# Substitutions in a minibinder modelled against Nocardiopsis ClpC

The starting design was a 75-residue helical minibinder directed at ClpC, the ATP-binding subunit of the ATP-dependent Clp protease from Nocardiopsis.

Target sequence: MFERFTDQARNAVVHAQNETVALKHKRIGSGHFLLGLAQEGNGLSASTLAALGLEYAAVRAQVAQLGGRQKRILRPYRKFDRETKKALEDSLTAALKREHNFIGTEHMLLGLLSGKGNTACQVLQNLGVPPEQVVQHVNRTLDELAKHTQDPGQGHETLPKLMGEQ

Starting design: DDDDEADMSKEELLEHAIKKAKRALKKAKTEEEKRELRDMIRELEEKRAAGNYKNIYKIMIYPQIFAVTIAFFNQ

Structure prediction before any mutation:
Amino acid sequence: MFERFTDQARNAVVHAQNETVALKHKRIGSGHFLLGLAQEGNGLSASTLAALGLEYAAVRAQVAQLGGRQKRILRPYRKFDRETKKALEDSLTAALKREHNFIGTEHMLLGLLSGKGNTACQVLQNLGVPPEQVVQHVNRTLDELAKHTQDPGQGHETLPKLMGEQ
Amino acid sequence: DDDDEADMSKEELLEHAIKKAKRALKKAKTEEEKRELRDMIRELEEKRAAGNYKNIYKIMIYPQIFAVTIAFFNQ
Repeated sequence: MFERFTDQARNAVVHAQNETVALKHKRIGSGHFLLGLAQEGNGLSASTLAALGLEYAAVRAQVAQLGGRQKRILRPYRKFDRETKKALEDSLTAALKREHNFIGTEHMLLGLLSGKGNTACQVLQNLGVPPEQVVQHVNRTLDELAKHTQDPGQGHETLPKLMGEQ
Repeated sequence: DDDDEADMSKEELLEHAIKKAKRALKKAKTEEEKRELRDMIRELEEKRAAGNYKNIYKIMIYPQIFAVTIAFFNQ
């Protein structure tokens, strides 16, 4: 199952931890997850956020303001909070619903924004971009990709090659 | 902040990642999950033996992702 996460999806989680450490927050929350997705420039999530006018610096400022700072010296290791665990679970659900055998940044963004009222959704609302607009954009992109990946002239490959970062 | 934490904790972080991966292996139900975890543990142990601490944050994240996915599919 872990091999089904795309390189972009794995990198997004690493970025989320890096931001949690840099901001001196105790746990990786849904806001840090959003930052990680925005920072992974080769993923569909970053292109969606950019298309909707969400600037990384503005998103980061919101996440920094909403997080709880730690006063003590922290290990570089940070655990996921409840919102982030749910976002990951809902990412798996989003992939299953599309019968994808991979988890990409698009599924992670859908899973992240299914947690109504979580920090990521609050950040988007505060920046004037309804989470529903992001979800609609992702779903339209996935619907369009499904038309092209079902082209009978391409042969049958596993989804990692079709997601190939071709 | 204390730079000693970052430098002194690299070996400890790698040991912690190996421990979490071994715990996840005990909980894994499918042969695919077991194979992936055995490969991860082997890779982590090779990094420890080589003194290779590059990508230490990636090393710490992967067992956490695996724990969430195992819990999801065991429901």

All structures were computed, as was each verdict on whether binding rose, fell or held; nothing was measured.

The binder's fourth helix formed most of the interface. Its Ile61 and Ile65 lay against target Val13 and Phe80, Gln64 hydrogen-bonded to the backbone of target Arg78 and Phe80, and Phe72 rested on target Leu92 and Leu96. The third helix faced the target's N-terminus.

## Round 1: Ala6Glu, Glu32Met and Phe66Met

Changing alanine 6 to glutamate, glutamate 32 to methionine and phenylalanine 66 to methionine increased predicted affinity over the starting design. The binder shifted, and Glu6 in its first helix formed a salt bridge with target Arg72. Met32 packed against target Phe2 and Arg4, where glutamate had made only glancing contacts, while position 66 lost its hold on Phe2. Credit could not be assigned from this round alone. The variant became the current lead.

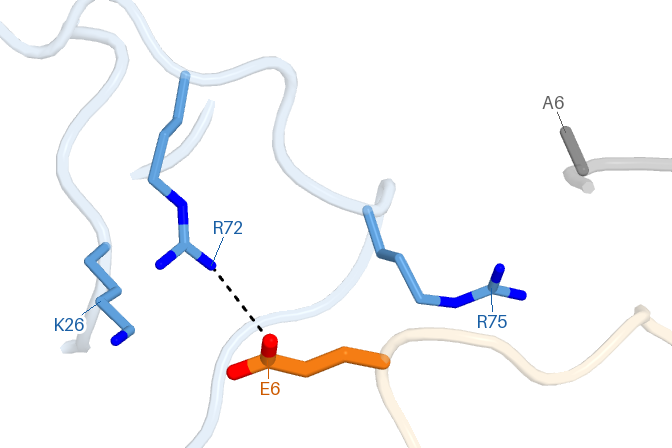
Alanine 6 to glutamate near target Lys26, Arg72 and Arg75, with the old binder superposed on the new pose (old side chain gray, new orange, target residues blue). Each close-up shows one of several predicted models, with close polar atoms joined by dashes; the discussion ignores those that don't recur across predictions.

## Round 2: Met32Glu

Reverting methionine 32 to glutamate decreased predicted affinity. The pose moved, packing against target Phe2 and Arg4 disappeared, and neighbouring binder Glu33 lost its salt bridge to Arg4. A side chain able to lie along Arg4 therefore appeared useful here, and Met32 was kept.

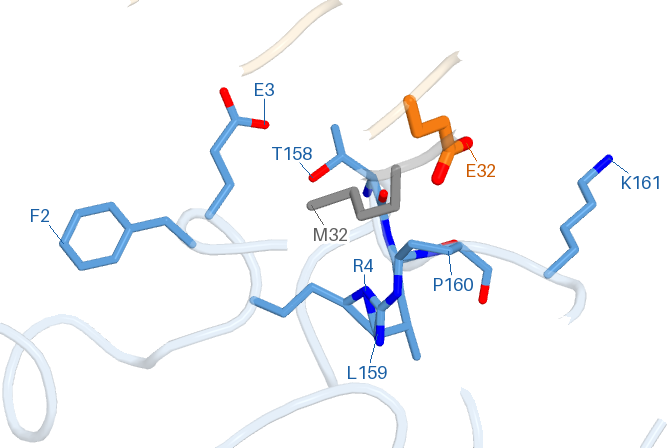
Methionine 32 to glutamate, with target Phe2, Glu3, Arg4 and Thr158 to Lys161.

## Round 3: Pro63Leu

Predicted affinity rose sharply with proline 63 to leucine, which entered the lead. Proline had made no lasting target contact, and leucine only grazed target Phe2, so direct contact explained little. Proline cannot donate a helical backbone hydrogen bond, and its removal may have regularized the fourth helix. In the shifted pose, binder Glu36 and Tyr62 gained packing against Phe2.

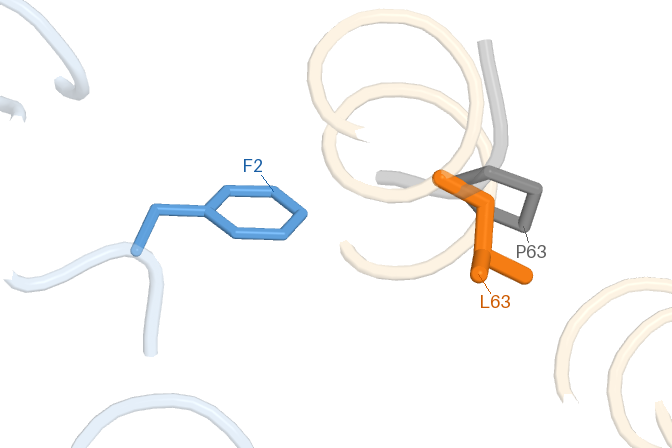
Proline 63 to leucine beside target Phe2.

## Round 4: Asp1Glu and Met60Ala

Aspartate 1 to glutamate with methionine 60 to alanine lowered predicted affinity and was discarded. The terminal Glu1 merely brushed target Lys79. Ala60 still touched target Tyr77, but binder Glu5 lost its hydrogen bond and packing with that ring. The smaller alanine may have supported Tyr77 less well, though its effect was not isolated.

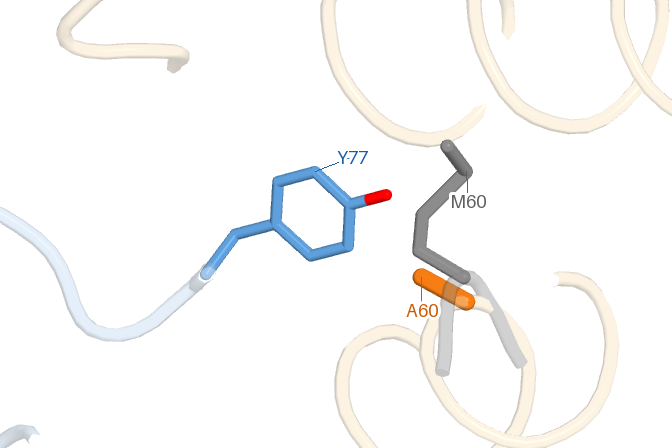
Methionine 60 to alanine beside target Tyr77.

## Round 5: Phe73Leu

Phenylalanine 73 to leucine left predicted affinity essentially unchanged. This residue, at the end of the fourth helix, exchanged packing on target Arg4 for packing on target Met1, suggesting that either hydrophobic side chain could serve. The lead retained phenylalanine.

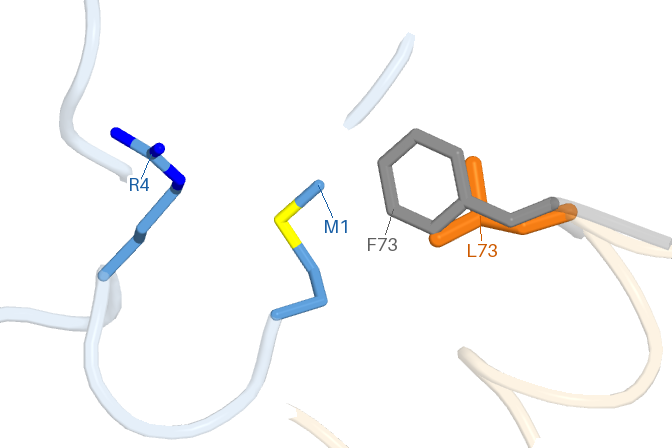
Phenylalanine 73 to leucine, with target Met1 and Arg4.

## Round 6: Tyr57Arg, Ile61Asp and Gln64Asn

Together, tyrosine 57 to arginine, isoleucine 61 to aspartate and glutamine 64 to asparagine caused a large decrease in predicted affinity. The rejected variant could not be placed reliably on the target. In the lead, all three positions packed against target Tyr77, and Ile61 also met Val13 and Gln17. Aspartate would put a charge into that largely nonpolar contact, and asparagine might fall short of the backbone that Gln64 bonded. Either could have contributed, as could the loss of the Tyr57 ring.

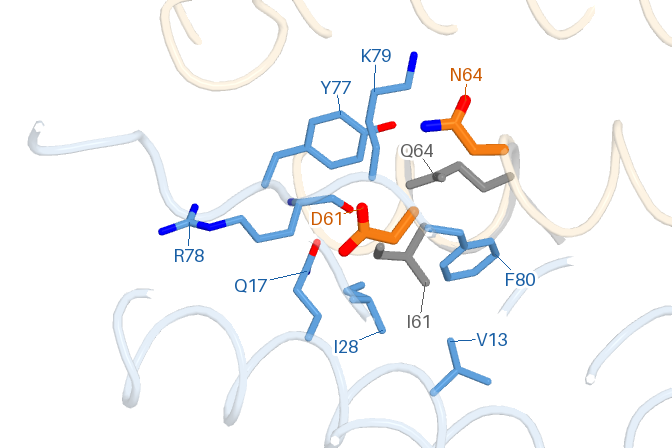
Glutamine 64 to asparagine and isoleucine 61 to aspartate, superposed on the earlier design's pose, with target Val13, Gln17, Ile28 and Tyr77 to Phe80.

## Round 7: Asp3Glu, Leu63Val and Val68Ile

Predicted affinity dropped steeply with aspartate 3 to glutamate, leucine 63 to valine and valine 68 to isoleucine, and none was kept. Position 3 lost its salt bridge to target Lys79, and Val63 no longer reached target Phe2. Ile68 still packed on target Lys85 and Leu88 but traded Glu89 for Phe80. Valine's weaker helix preference or crowding by isoleucine could have mattered, but the contacts did not single out a cause.

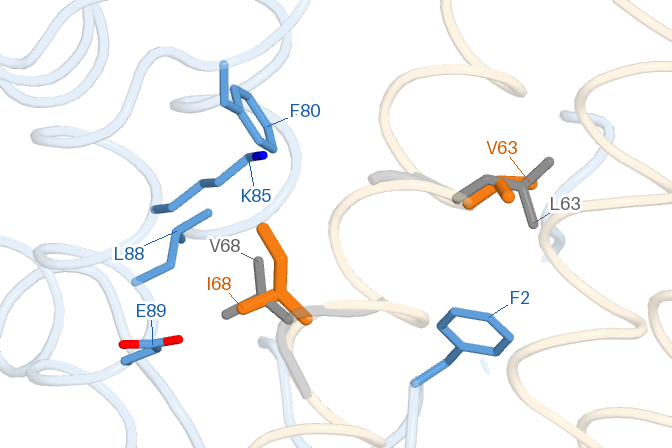
Valine 68 to isoleucine and leucine 63 to valine, with target Phe2, Phe80, Lys85, Leu88 and Glu89.

## Round 8: Tyr62Leu

Tyrosine 62 to leucine made little difference to predicted affinity. Leucine kept the packing against target Arg10 and gave up Phe2 and Leu162, so the ring's extra reach seemed dispensable. Tyrosine stayed in the lead.

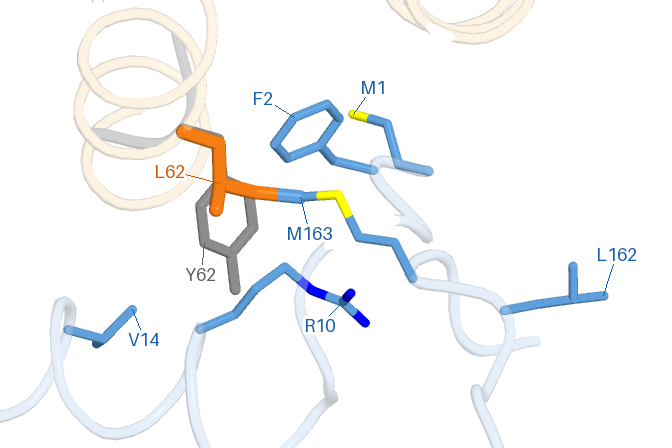
Tyrosine 62 to leucine, with target Met1, Phe2, Arg10, Val14, Leu162 and Met163.

## Round 9: Met32Arg

With methionine 32 to arginine, predicted affinity held roughly steady. Arginine's long chain packed on target Arg4 as methionine had, and a new hydrogen bond to the backbone of target Asn101 may have offset the closeness of two positive charges. Methionine was retained.

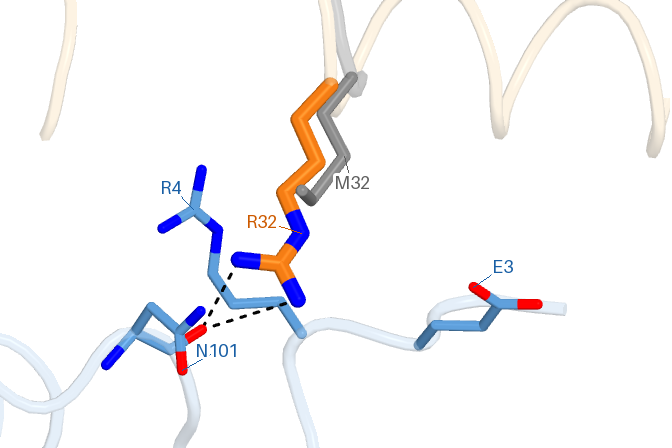
Methionine 32 to arginine, with target Glu3, Arg4 and Asn101.

## Round 10: Glu6Met and Glu36Asp

Glutamate 6 to methionine and glutamate 36 to aspartate raised predicted affinity, giving a new lead. Glu6 had by now been only loosely engaged, whereas Met6 packed against target Lys26, Tyr77, Arg78 and Lys79, whose ring and long carbon chains offer nonpolar surface. Asp36 preserved the hydrogen bonds to the backbone of target Phe2 and Glu3, although it remained near Glu3's negative charge. The added packing was a plausible source of the gain, but neither substitution was tested alone.

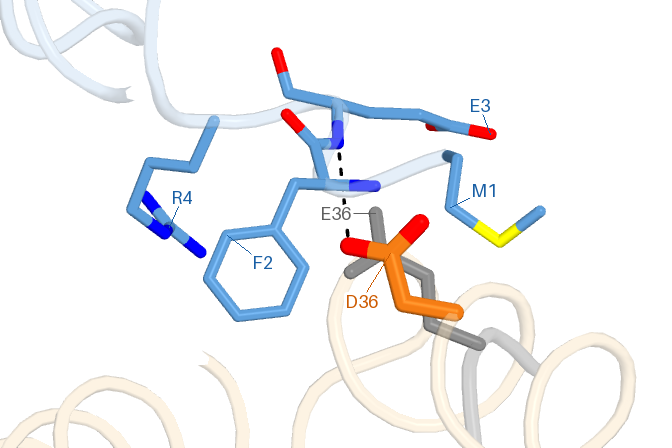
Glutamate 36 to aspartate beside target Met1, Phe2, Glu3 and Arg4.

## Round 11: Tyr57Trp and Thr69Met

A decrease in predicted affinity followed tyrosine 57 to tryptophan and threonine 69 to methionine, so both were dropped. Each larger residue touched more of the target, Trp57 adding Val14 and Gln17, and Met69 adding Phe5. However, binder Glu33 lost its salt bridge to target Arg4, and Asp36 lost its bond to the target Glu3 backbone. Extra bulk on the fourth helix may have unseated the third.

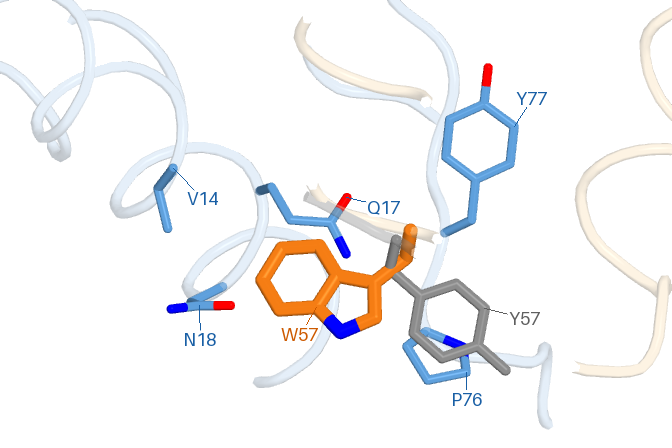
Tyrosine 57 to tryptophan, with target Val14, Gln17, Asn18, Pro76 and Tyr77.

## Round 12: Met6Asp, Met32Glu and Phe73Leu

Combining methionine 6 to aspartate, methionine 32 to glutamate and phenylalanine 73 to leucine greatly reduced predicted affinity. Asp6 only skimmed the loops that methionine had packed against. Glu32 formed a salt bridge with target Arg4 but sat near target Glu3, and binder Glu33 lost its own bridge. Leu73, which met target Met1 and Leu92, had earlier been neutral alone, making the lost methionines the likelier causes. The lead was unchanged.

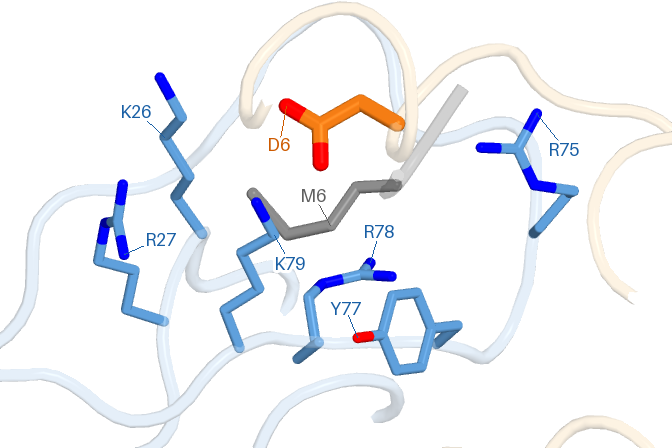
Methionine 6 to aspartate, with target Lys26, Arg27, Arg75, Tyr77, Arg78 and Lys79.

## Round 13: Met32Leu, Glu33Arg and Glu43Asn

Methionine 32 to leucine, glutamate 33 to arginine and glutamate 43 to asparagine decreased predicted affinity and were not adopted. None of the new third-helix residues held a stable target contact. Packing on target Glu3 and Arg4 vanished along with the Arg4 salt bridge, possibly because Arg33 repelled its former partner. Glu43 had only grazed target Met1.

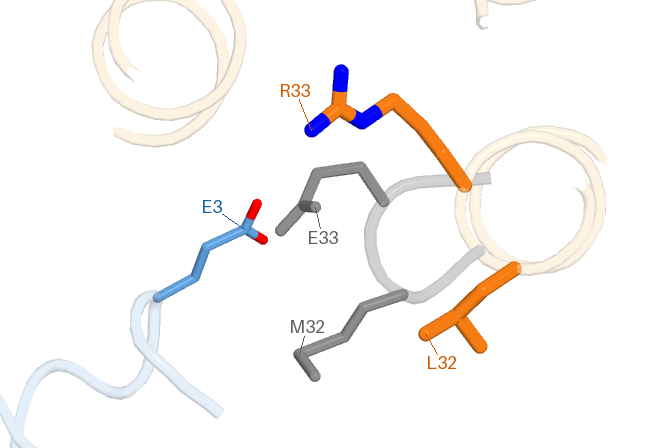
Methionine 32 to leucine and glutamate 33 to arginine near target Glu3, with the old binder superposed on the new pose.

## Round 14: Met32Leu, Glu33Arg and Ile61Arg

When methionine 32 to leucine and glutamate 33 to arginine were joined by isoleucine 61 to arginine, predicted affinity fell far below that of the lead. No dependable pose emerged, and the variant was discarded. Ile61 had nestled among target Val13, Gln17, Tyr77 and Phe80. Because the other two substitutions had accompanied a milder loss in round 13, a bulky charged residue at this site probably deepened the decrease.

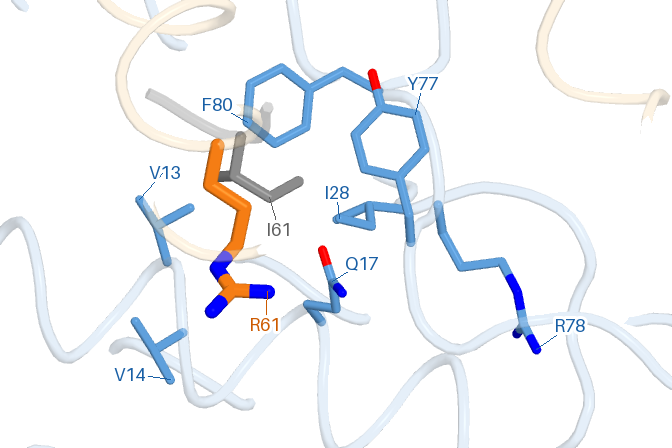
Isoleucine 61 to arginine, with target Val13, Val14, Gln17, Ile28, Tyr77, Arg78 and Phe80.

## Round 15: Met8Asp and Gln64Met

Methionine 8 to aspartate with glutamine 64 to methionine produced a large decrease in predicted affinity and was rejected. The binder's placement was too uncertain to read contacts from. Met8, in a loop, had only brushed target Arg75, whereas Gln64 had hydrogen-bonded to target Tyr77 and the backbone of Arg78 and Phe80. Methionine lacks the amide for those bonds, making it the more probable cause.

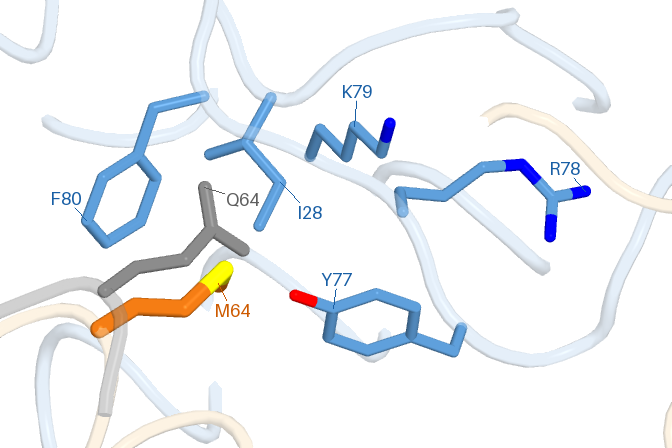
Glutamine 64 to methionine, with target Ile28, Tyr77, Arg78, Lys79 and Phe80.

## The resulting design

The lead from round 10 was best overall, with a confidently modelled interface and much higher predicted affinity than the starting design. It differed from the start at Met6, Met32, Asp36, Leu63 and Met66.

Final design: DDDDEMDMSKEELLEHAIKKAKRALKKAKTEMEKRDLRDMIRELEEKRAAGNYKNIYKIMIYLQIMAVTIAFFNQ

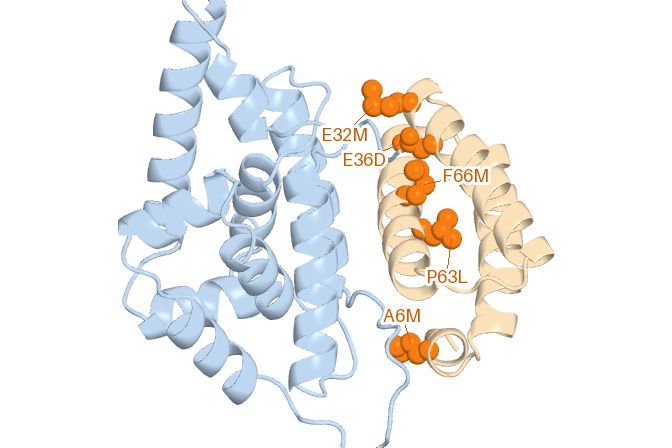
The final complex, with the target pale blue, the binder pale orange and side chains differing from the start as orange spheres.

## What the predictions favored

The predictions favored a proline-free fourth helix with leucine at binder position 63. Along it, nonpolar Ile61 and Ile65 covered target Val13 and Phe80, Gln64 supplied an amide to the backbone of the Tyr77 loop, and Val68 and Phe72 followed the target helix bearing Leu88 and Leu92. Binder positions 62 and 73 tolerated leucine.

On the flanks, they favored methionine at binder position 6 against target Tyr77 and its basic neighbours, a long methionine or arginine at 32 along target Arg4, and acidic residues at 33 and 36 for Arg4 and the adjacent backbone.

The clearest features to avoid were proline at 63 and glutamate at 32. Charge at 61, replacement of Gln64, aspartate at 6, arginine at 33, alanine at 60, valine at 63 and extra bulk at 57, 68 or 69 also accompanied lower predicted affinity, though each was seen only alongside other substitutions.